The target is the bacterial transcriptional regulatory protein SrrA: MPDGKKPKILVIDDDDLVRATIVAVLERADVEVSEAADGDVGMRLFEEGAHDVVITDILMPNREGIETIRDLRRSKEDVKIIAISGGGNIDKMQLLDLAQKFGADRVLPKPFTPQQVLTTLDEVLAERD

The starting design is a 63-residue minibinder: MARRERSALRRLRRRFRGVGDPTEEAVREALFEILFEMYDGDEDFVRSLTDRMTAIAYRRLRQ

Computed backbone of the complex, before any changes:
Amino acid sequence: MPDGKKPKILVIDDDDLVRATIVAVLERADVEVSEAADGDVGMRLFEEGAHDVVITDILMPNREGIETIRDLRRSKEDVKIIAISGGGNIDKMQLLDLAQKFGADRVLPKPFTPQQVLTTLDEVLAERD
Amino acid sequence: MARRERSALRRLRRRFRGVGDPTEEAVREALFEILFEMYDGDEDFVRSLTDRMTAIAYRRLRQ
């Protein structure tokens, strides 16, 4: 029963509606959620909280998003990273290959559904020791 | 994600056009009704989403 610590999730996205929607989805899971509207705030929260999973938009800002992913891994080796790929720039690519390109564990291409968020979250959490 | 949420805000703006200054509670109630329709009656999700969107919606309506 006390398996018991809630995973700590950090959501980084500058789009207030997308961020609000993701957080609403996450409330259906038994998790603790922090939010950030940009990567700098996100990194500050991460350094203080050492979250288990980071869900981050990588298209905003383009190059800084990828560097944020790198910095997260340097800060906590076992952090799981779900990258949101938006803007429709990437069609129908194999998601794991795309995740490797960004240095993330999984990619969620926009548009995605609430179920896709939860399924992807479950997958990365299951990969933890 | 947020395509439905953006559409909901457009519907909400139309509903309050000409009504005067709505209260935040009135905005919340209308937003819930619109989202409930869009998400096919998934009440638990819609309640959570409404709670998080109401401040955003209220701010945008007061323009």

The site centres on an SrrA helix whose hydrophobic patch (Leu17, Val18, Ala20, Val23, Ala24, Val25) surrounds Thr21. Asp15 and Asp16 lie at one end and Glu27 and Arg28 at the other, with Glu35 and the Pro111–Pro114 segment nearby. The binder covers it mainly with helix 3, helped by its N-terminus and helix 1. All structures and outcomes here are inferred from computational prediction, and none is measured.

## Step 1: R6A, F45G

Binder Arg6 forms a salt bridge with target Asp15, and Phe45 rests against target Ala24, Val25, Arg28 and Pro114. With both shortened, the design comes out far behind in the prediction. No reliable binding arrangement emerges, plausibly because a broad aromatic contact and a charge pair vanish together.

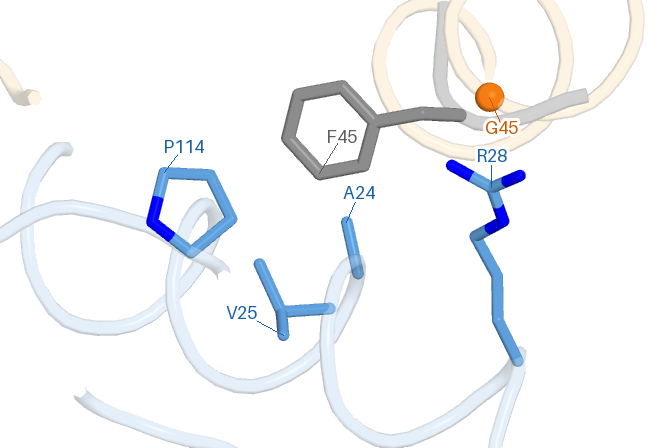
F45G with target Ala24, Val25, Arg28 and Pro114, the old side chain in gray, the new residue in orange and the target's residues in blue. The close-ups each come from a single predicted structure, whose polar contacts are dashed; only those that persist from model to model count as bonds in the text.

## Step 2: M1I, A2V

Met1 touches target Thr21, Ile22 and Phe112–Pro114, while Ala2 meets target Leu17 and Val18. The prediction is essentially unchanged, so the starting design remains the current lead. Ile1 keeps target Thr21 and Phe112, adding a backbone hydrogen bond to the latter, and Val2 also reaches Thr21. Gains and losses may cancel.

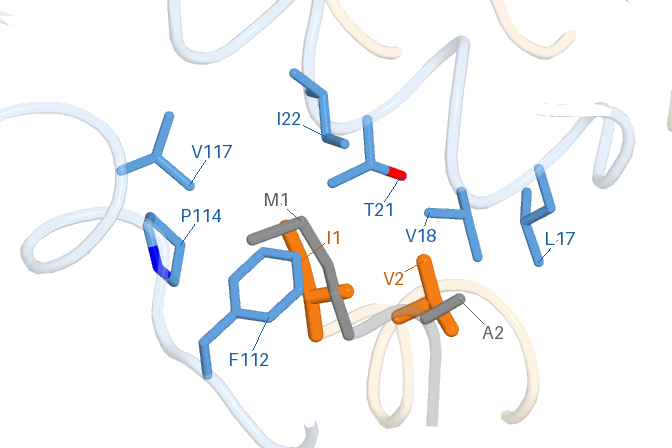
M1I and A2V near target Leu17, Val18, Thr21 and Phe112.

## Step 3: M1S, Y58L

Met1 spans the target helix and the Phe112 loop, whereas Tyr58 in helix 3 has no lasting contact. This variant is predicted to bind better and becomes the current lead. Ser1 touches only target Pro111 and Leu58 stays off the interface, so the contacts do not explain the gain.

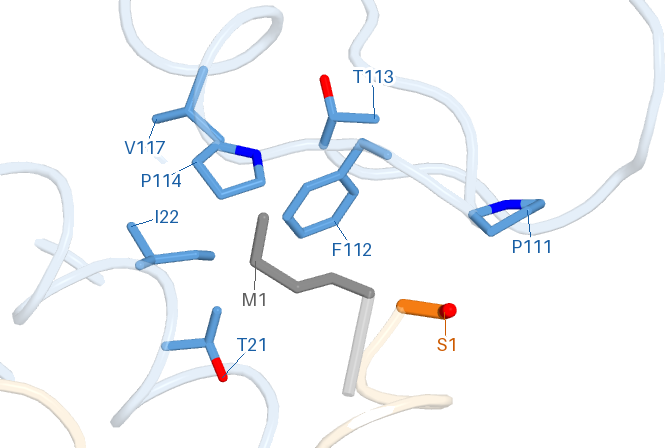
M1S near target Thr21, Pro111 and Phe112.

## Step 4: I56L, R59A

In helix 3, Ile56 lies against target Asp16 and Leu17, and Arg59 pairs with that aspartate. The modelled interaction gets much weaker. Leu56 retains only Asp16 and Ala59 loses contact, so either the hydrophobic fit or the salt bridge could account for the drop.

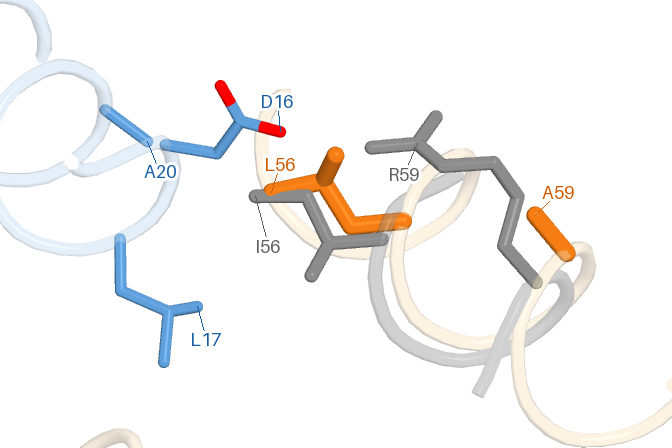
I56L and R59A with target Asp16, Leu17 and Ala20.

## Step 5: A2P, S48T

Ala2 contacts target Leu17 and Val18, and Ser48 in helix 3 hydrogen-bonds to target Glu27. Together the changes are expected to reduce affinity. Pro2 adds target Thr21, while Thr48 touches target Ala24 and Glu27 without the hydrogen bond. Binder Leu49 and Arg60 lose target Thr21 and Leu17 respectively, suggesting a less snug helix 3.

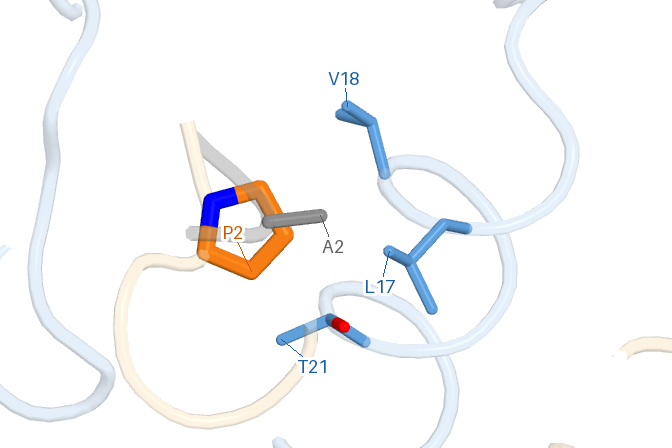
A2P with target Leu17, Val18 and Thr21.

## Step 6: A26S, M53F

Ala26 in helix 2 is outside the interface, and Met53 in helix 3 touches target Leu17. The variant falls far behind in the prediction. Phe53 keeps that contact and adds target Ala20, but binder Ala2 loses target Leu17 and Val18. The rigid ring may disturb the neighbouring fit.

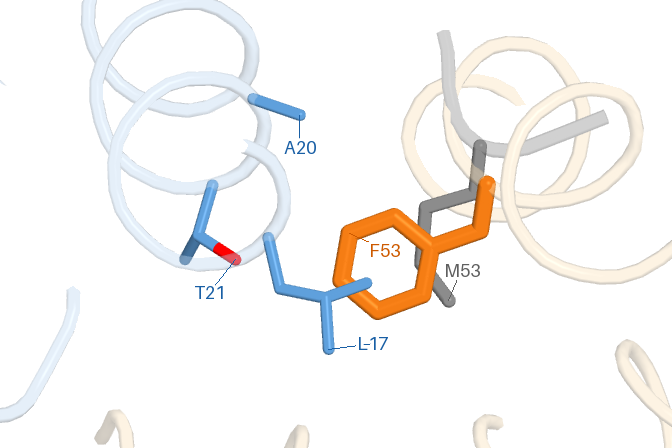
M53F with target Leu17, Ala20 and Thr21.

## Step 7: R3V, E5L

Arg3 in the N-terminal loop grazes target Pro111, and Glu5 in helix 1 touches target Thr21. Predicted binding is much worse, and the binder's placement becomes uncertain. Position 5 may need its carboxylate, although that change is not isolated.

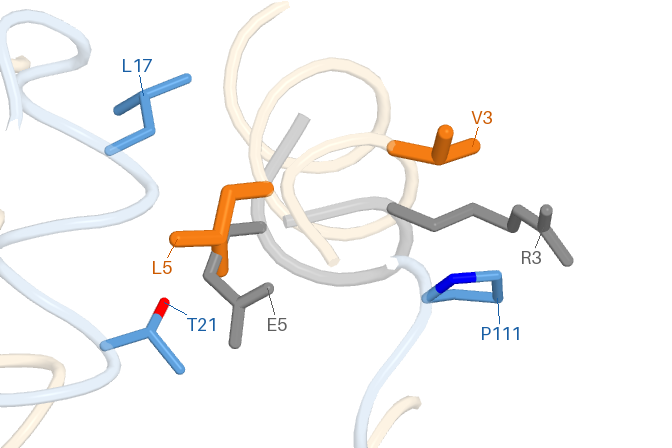
R3V and E5L with target Leu17, Thr21 and Pro111.

## Step 8: E5R, M53G

Glu5 and Met53 contact target Thr21 and Leu17 respectively. Replacing both is expected to reduce affinity sharply, and no dependable complex results. Charge reversal may contribute, as may glycine, which removes a side chain and tends to destabilize helices.

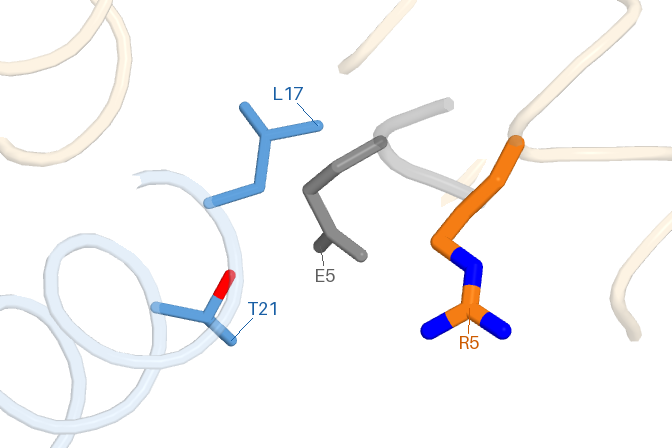
E5R laid onto the earlier design's pose, with target Leu17 and Thr21.

## Step 9: R3L, I56K

Arg3 sits at the edge of target Pro111, while Ile56 covers target Asp16 and Leu17. The modelled interaction weakens greatly, leaving the new contacts undefined. Despite the nearby aspartate, lysine may be a poor substitute for a branched hydrophobic side chain.

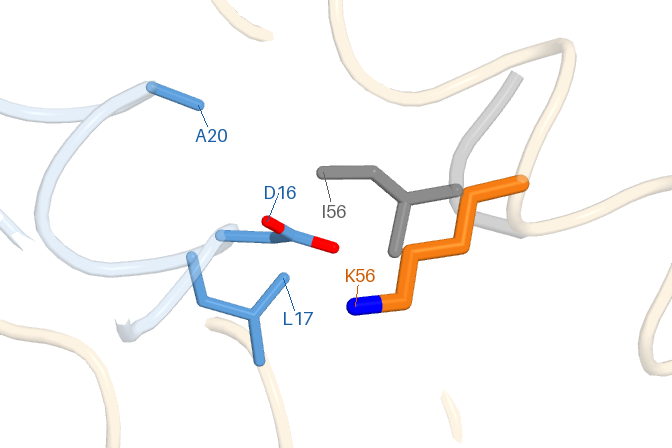
I56K with target Asp16, Leu17 and Ala20.

## Step 10: Y39V, R52E

Tyr39 in helix 2 brushes target Pro114. Arg52 in helix 3 crosses target Val23 and Ala24 and forms salt bridges with Glu27 and Glu35. The variant is predicted to bind far worse. It has no settled position, probably in part because Glu52 would repel those acidic residues.

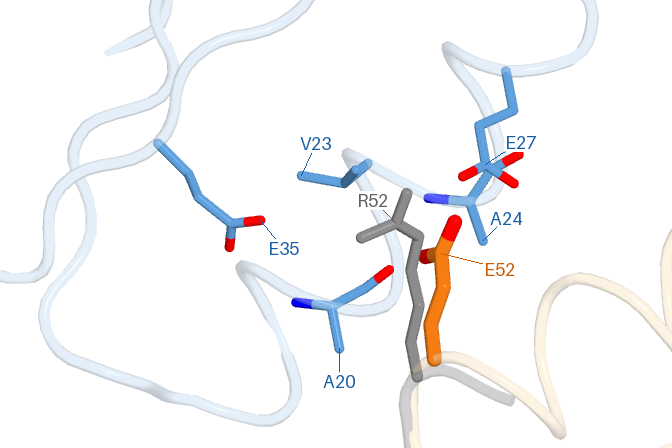
R52E laid onto the earlier design's pose, with target Val23, Ala24, Glu27 and Glu35.

## Step 11: R3T, M53Q

Arg3 lightly contacts target Pro111, and Met53 leans on target Leu17. This pair comes out ahead in the prediction and is carried forward. Gln53 keeps the contact and hydrogen-bonds to target Thr21 and the Leu17 backbone, while Thr3 remains peripheral. Elsewhere, binder Arg4 bonds to the target Phe112 backbone, Glu5 reaches target Val18 and Arg60 pairs with target Asp15, although Ala2 leaves the target helix. The added polar contacts plausibly explain the gain.

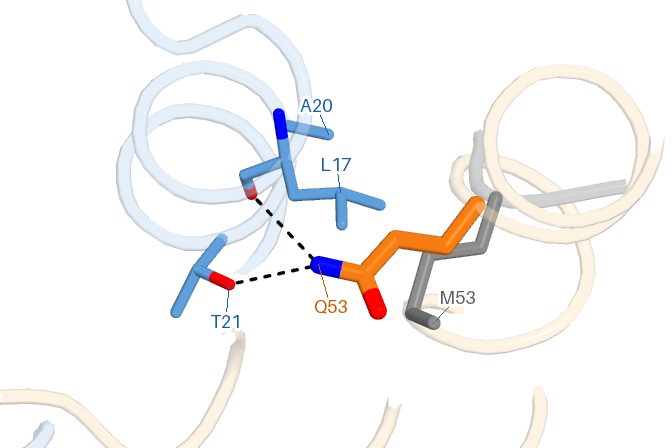
M53Q with target Leu17, Ala20 and Thr21.

## Step 12: S48T, Q53R

Ser48 hydrogen-bonds to target Glu27, and Gln53 to target Leu17 and Thr21. A large loss of affinity is expected. Thr48 touches target Ala24 and Arg53 target Ala20, with none of those bonds, and binder Arg4 releases target Phe112. Arginine is probably too long to reproduce glutamine's geometry.

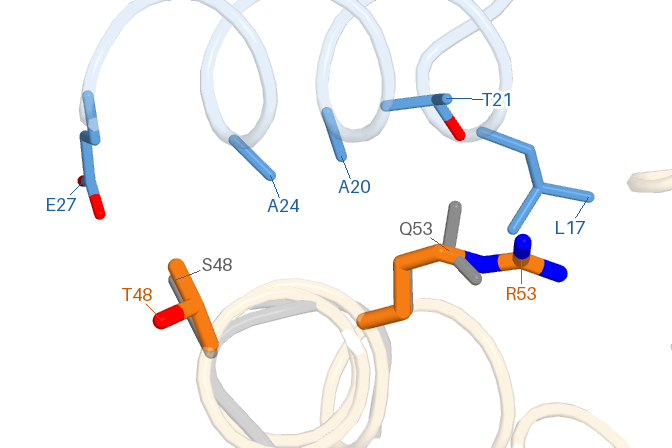
S48T and Q53R with target Leu17, Ala20, Thr21, Ala24 and Glu27.

## Step 13: A2P, R4P

Ala2 now skims target Lys110 and Pro111, and Arg4 in helix 1 bonds to the target Phe112 backbone. The design trails the current lead by a wide margin in the prediction and cannot be placed reliably. Proline cannot donate that hydrogen bond, and two prolines may overconstrain the N-terminus.

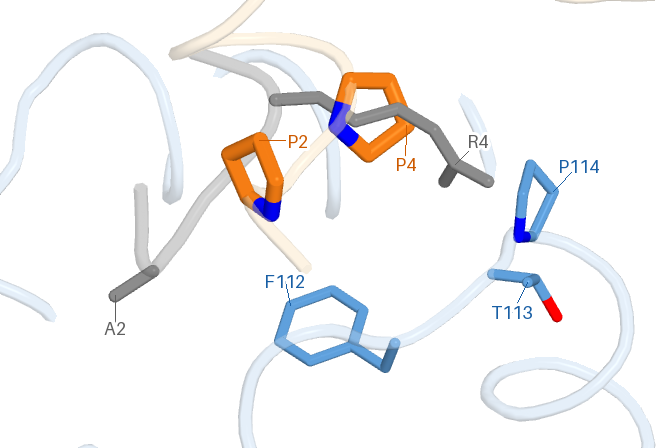
A2P and R4P with target Phe112, Thr113 and Pro114.

## Step 14: E5K, R59Q

Glu5 touches target Leu17 and Val18 and hydrogen-bonds to Thr21, while Arg59 pairs with target Asp16. Modelled binding becomes much weaker, with no clear docking geometry. Losing both a hydrogen-bond acceptor and a salt bridge is a likely cause.

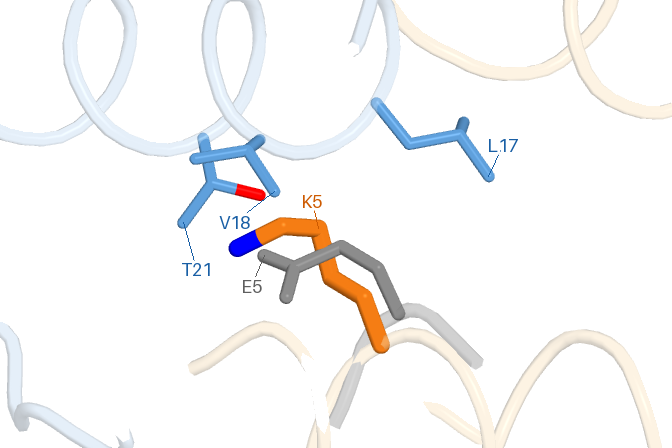
E5K with target Leu17, Val18 and Thr21.

## Step 15: I56Y, R59K

Ile56 contacts target Leu17 and Asp16, the latter also engaged by binder Arg59. The changes are expected to reduce affinity greatly, and the resulting complex is uncertain. Tyrosine may be too bulky, and lysine may not reproduce arginine's reach.

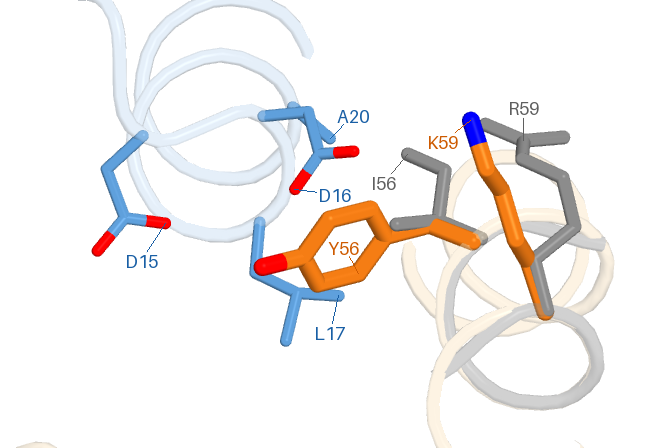
I56Y and R59K laid onto the earlier design's pose, with target Asp15, Asp16 and Leu17.

## Step 16: Y39W, Q53F

Tyr39 rests on target Pro114, and Gln53 bonds to target Leu17 and Thr21. The prediction puts this variant far behind. Trp39 adds target Thr21, and Phe53 touches target Leu17 and Ala20 without hydrogen bonds. Binder Arg4 loses target Phe112, and Arg6 replaces Arg60 at target Asp15. Aromatic bulk seems not to compensate for the lost polar contacts.

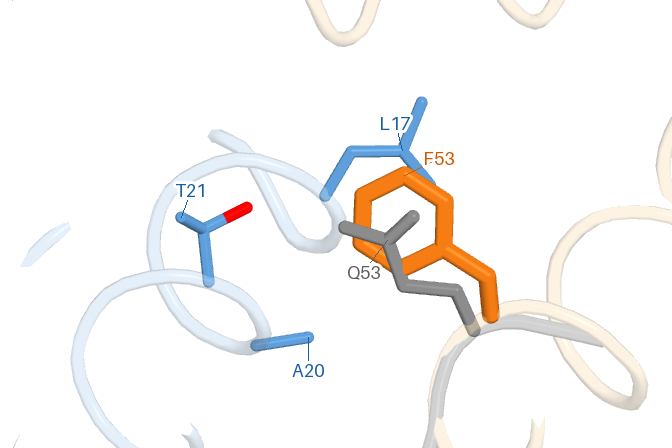
Q53F with target Leu17, Ala20 and Thr21.

## Step 17: F36S, S48T

Phe36 in helix 2 makes no persistent target contact, and Ser48 bonds to target Glu27. The modelled interaction gets stronger, making this the current lead. Ser36 stays outside the interface, and Thr48 trades the bond for contact with target Ala24. These contacts do not explain the gain, and S48T also appears in two variants that fall behind.

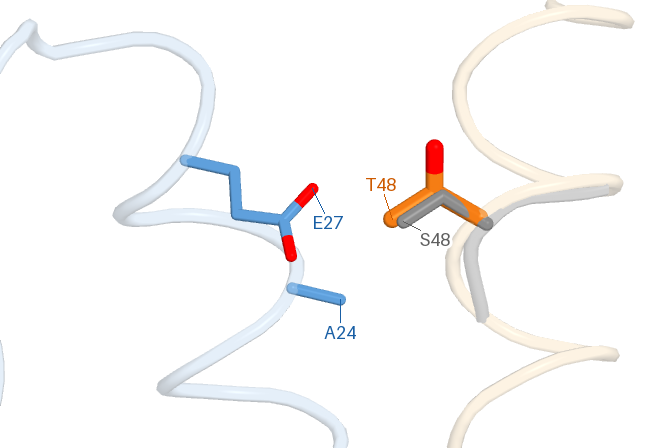
S48T with target Ala24 and Glu27.

## Step 18: R4W, E5L

Arg4 now only grazes target Phe112 and Thr113, while Glu5 holds target Leu17, Val18 and Thr21. Much worse binding is predicted, without a trustworthy arrangement. Leucine cannot accept the hydrogen bond from target Thr21, and tryptophan may crowd the adjacent loop.

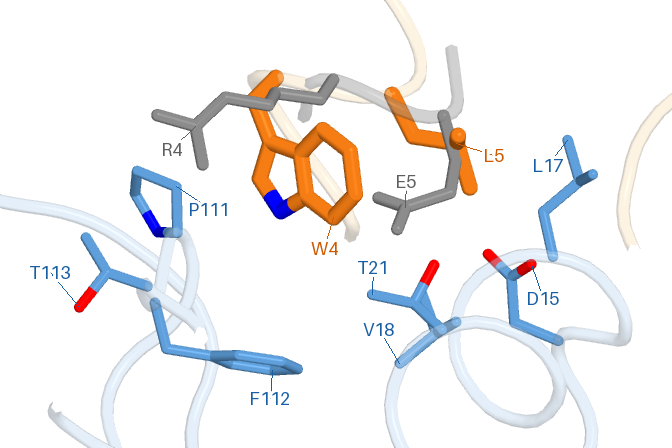
R4W and E5L with target Leu17, Val18, Thr21, Phe112 and Thr113.

## Step 19: A2P, L9M

Ala2 has marginal contact with target Pro111, as Leu9 in helix 1 does with target Leu17. Expected affinity stays about level, and the current lead is retained. Pro2 sits clear of the target and Met9 meets Leu17 more fully, apparently with little net effect.

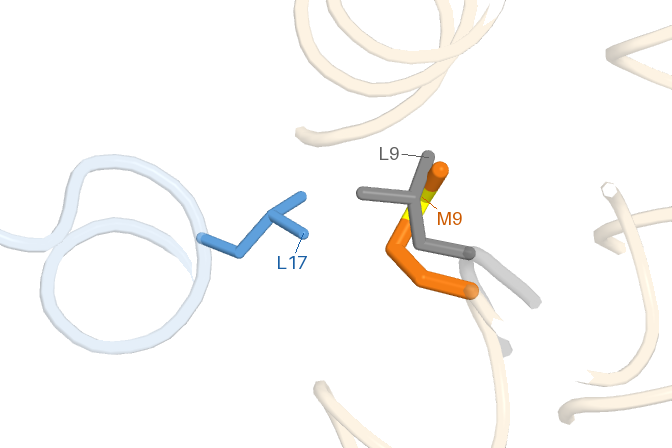
L9M with target Leu17.

## The resulting design

The best design comes from step 17 and carries M1S, R3T, F36S, S48T, M53Q and Y58L. Its interface is confidently modelled, and it is predicted to bind far better than the starting design.

Its sequence is: SATRERSALRRLRRRFRGVGDPTEEAVREALFEILSEMYDGDEDFVRTLTDRQTAIALRRLRQ

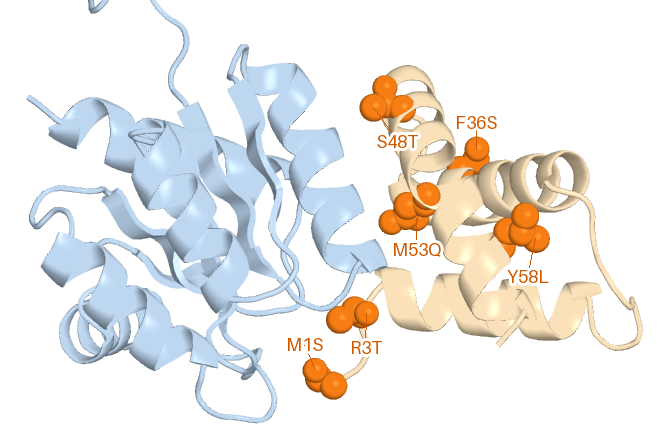
The final complex, with SrrA in pale blue, the binder in pale orange and the side chains that differ from the start as orange spheres.

The predictions favor a binder helix that covers SrrA's hydrophobic patch, with aromatic Phe45 near target Val25 and Pro114, aliphatic Leu49 and small Thr48 at target Ala24, and branched Ile56 against target Leu17. Binder Tyr39 adds cover at Pro114. In the middle, they favor hydrogen-bond partners for target Thr21, supplied by binder Glu5 and Gln53. Complementary charges secure the ends: binder Asp42 meets target Arg28, Arg52 meets target Glu27, and Arg60 meets target Asp15 and Asp16.

The predictions disfavor variants that remove binder Phe45, reverse the charge of Arg52, put phenylalanine, arginine or glycine at position 53, or replace Arg4, Glu5, Ile56 or Arg59, although Arg4 and Arg59 are not firm contacts in the final model. Because the changes come in pairs, each single-position preference remains an inference.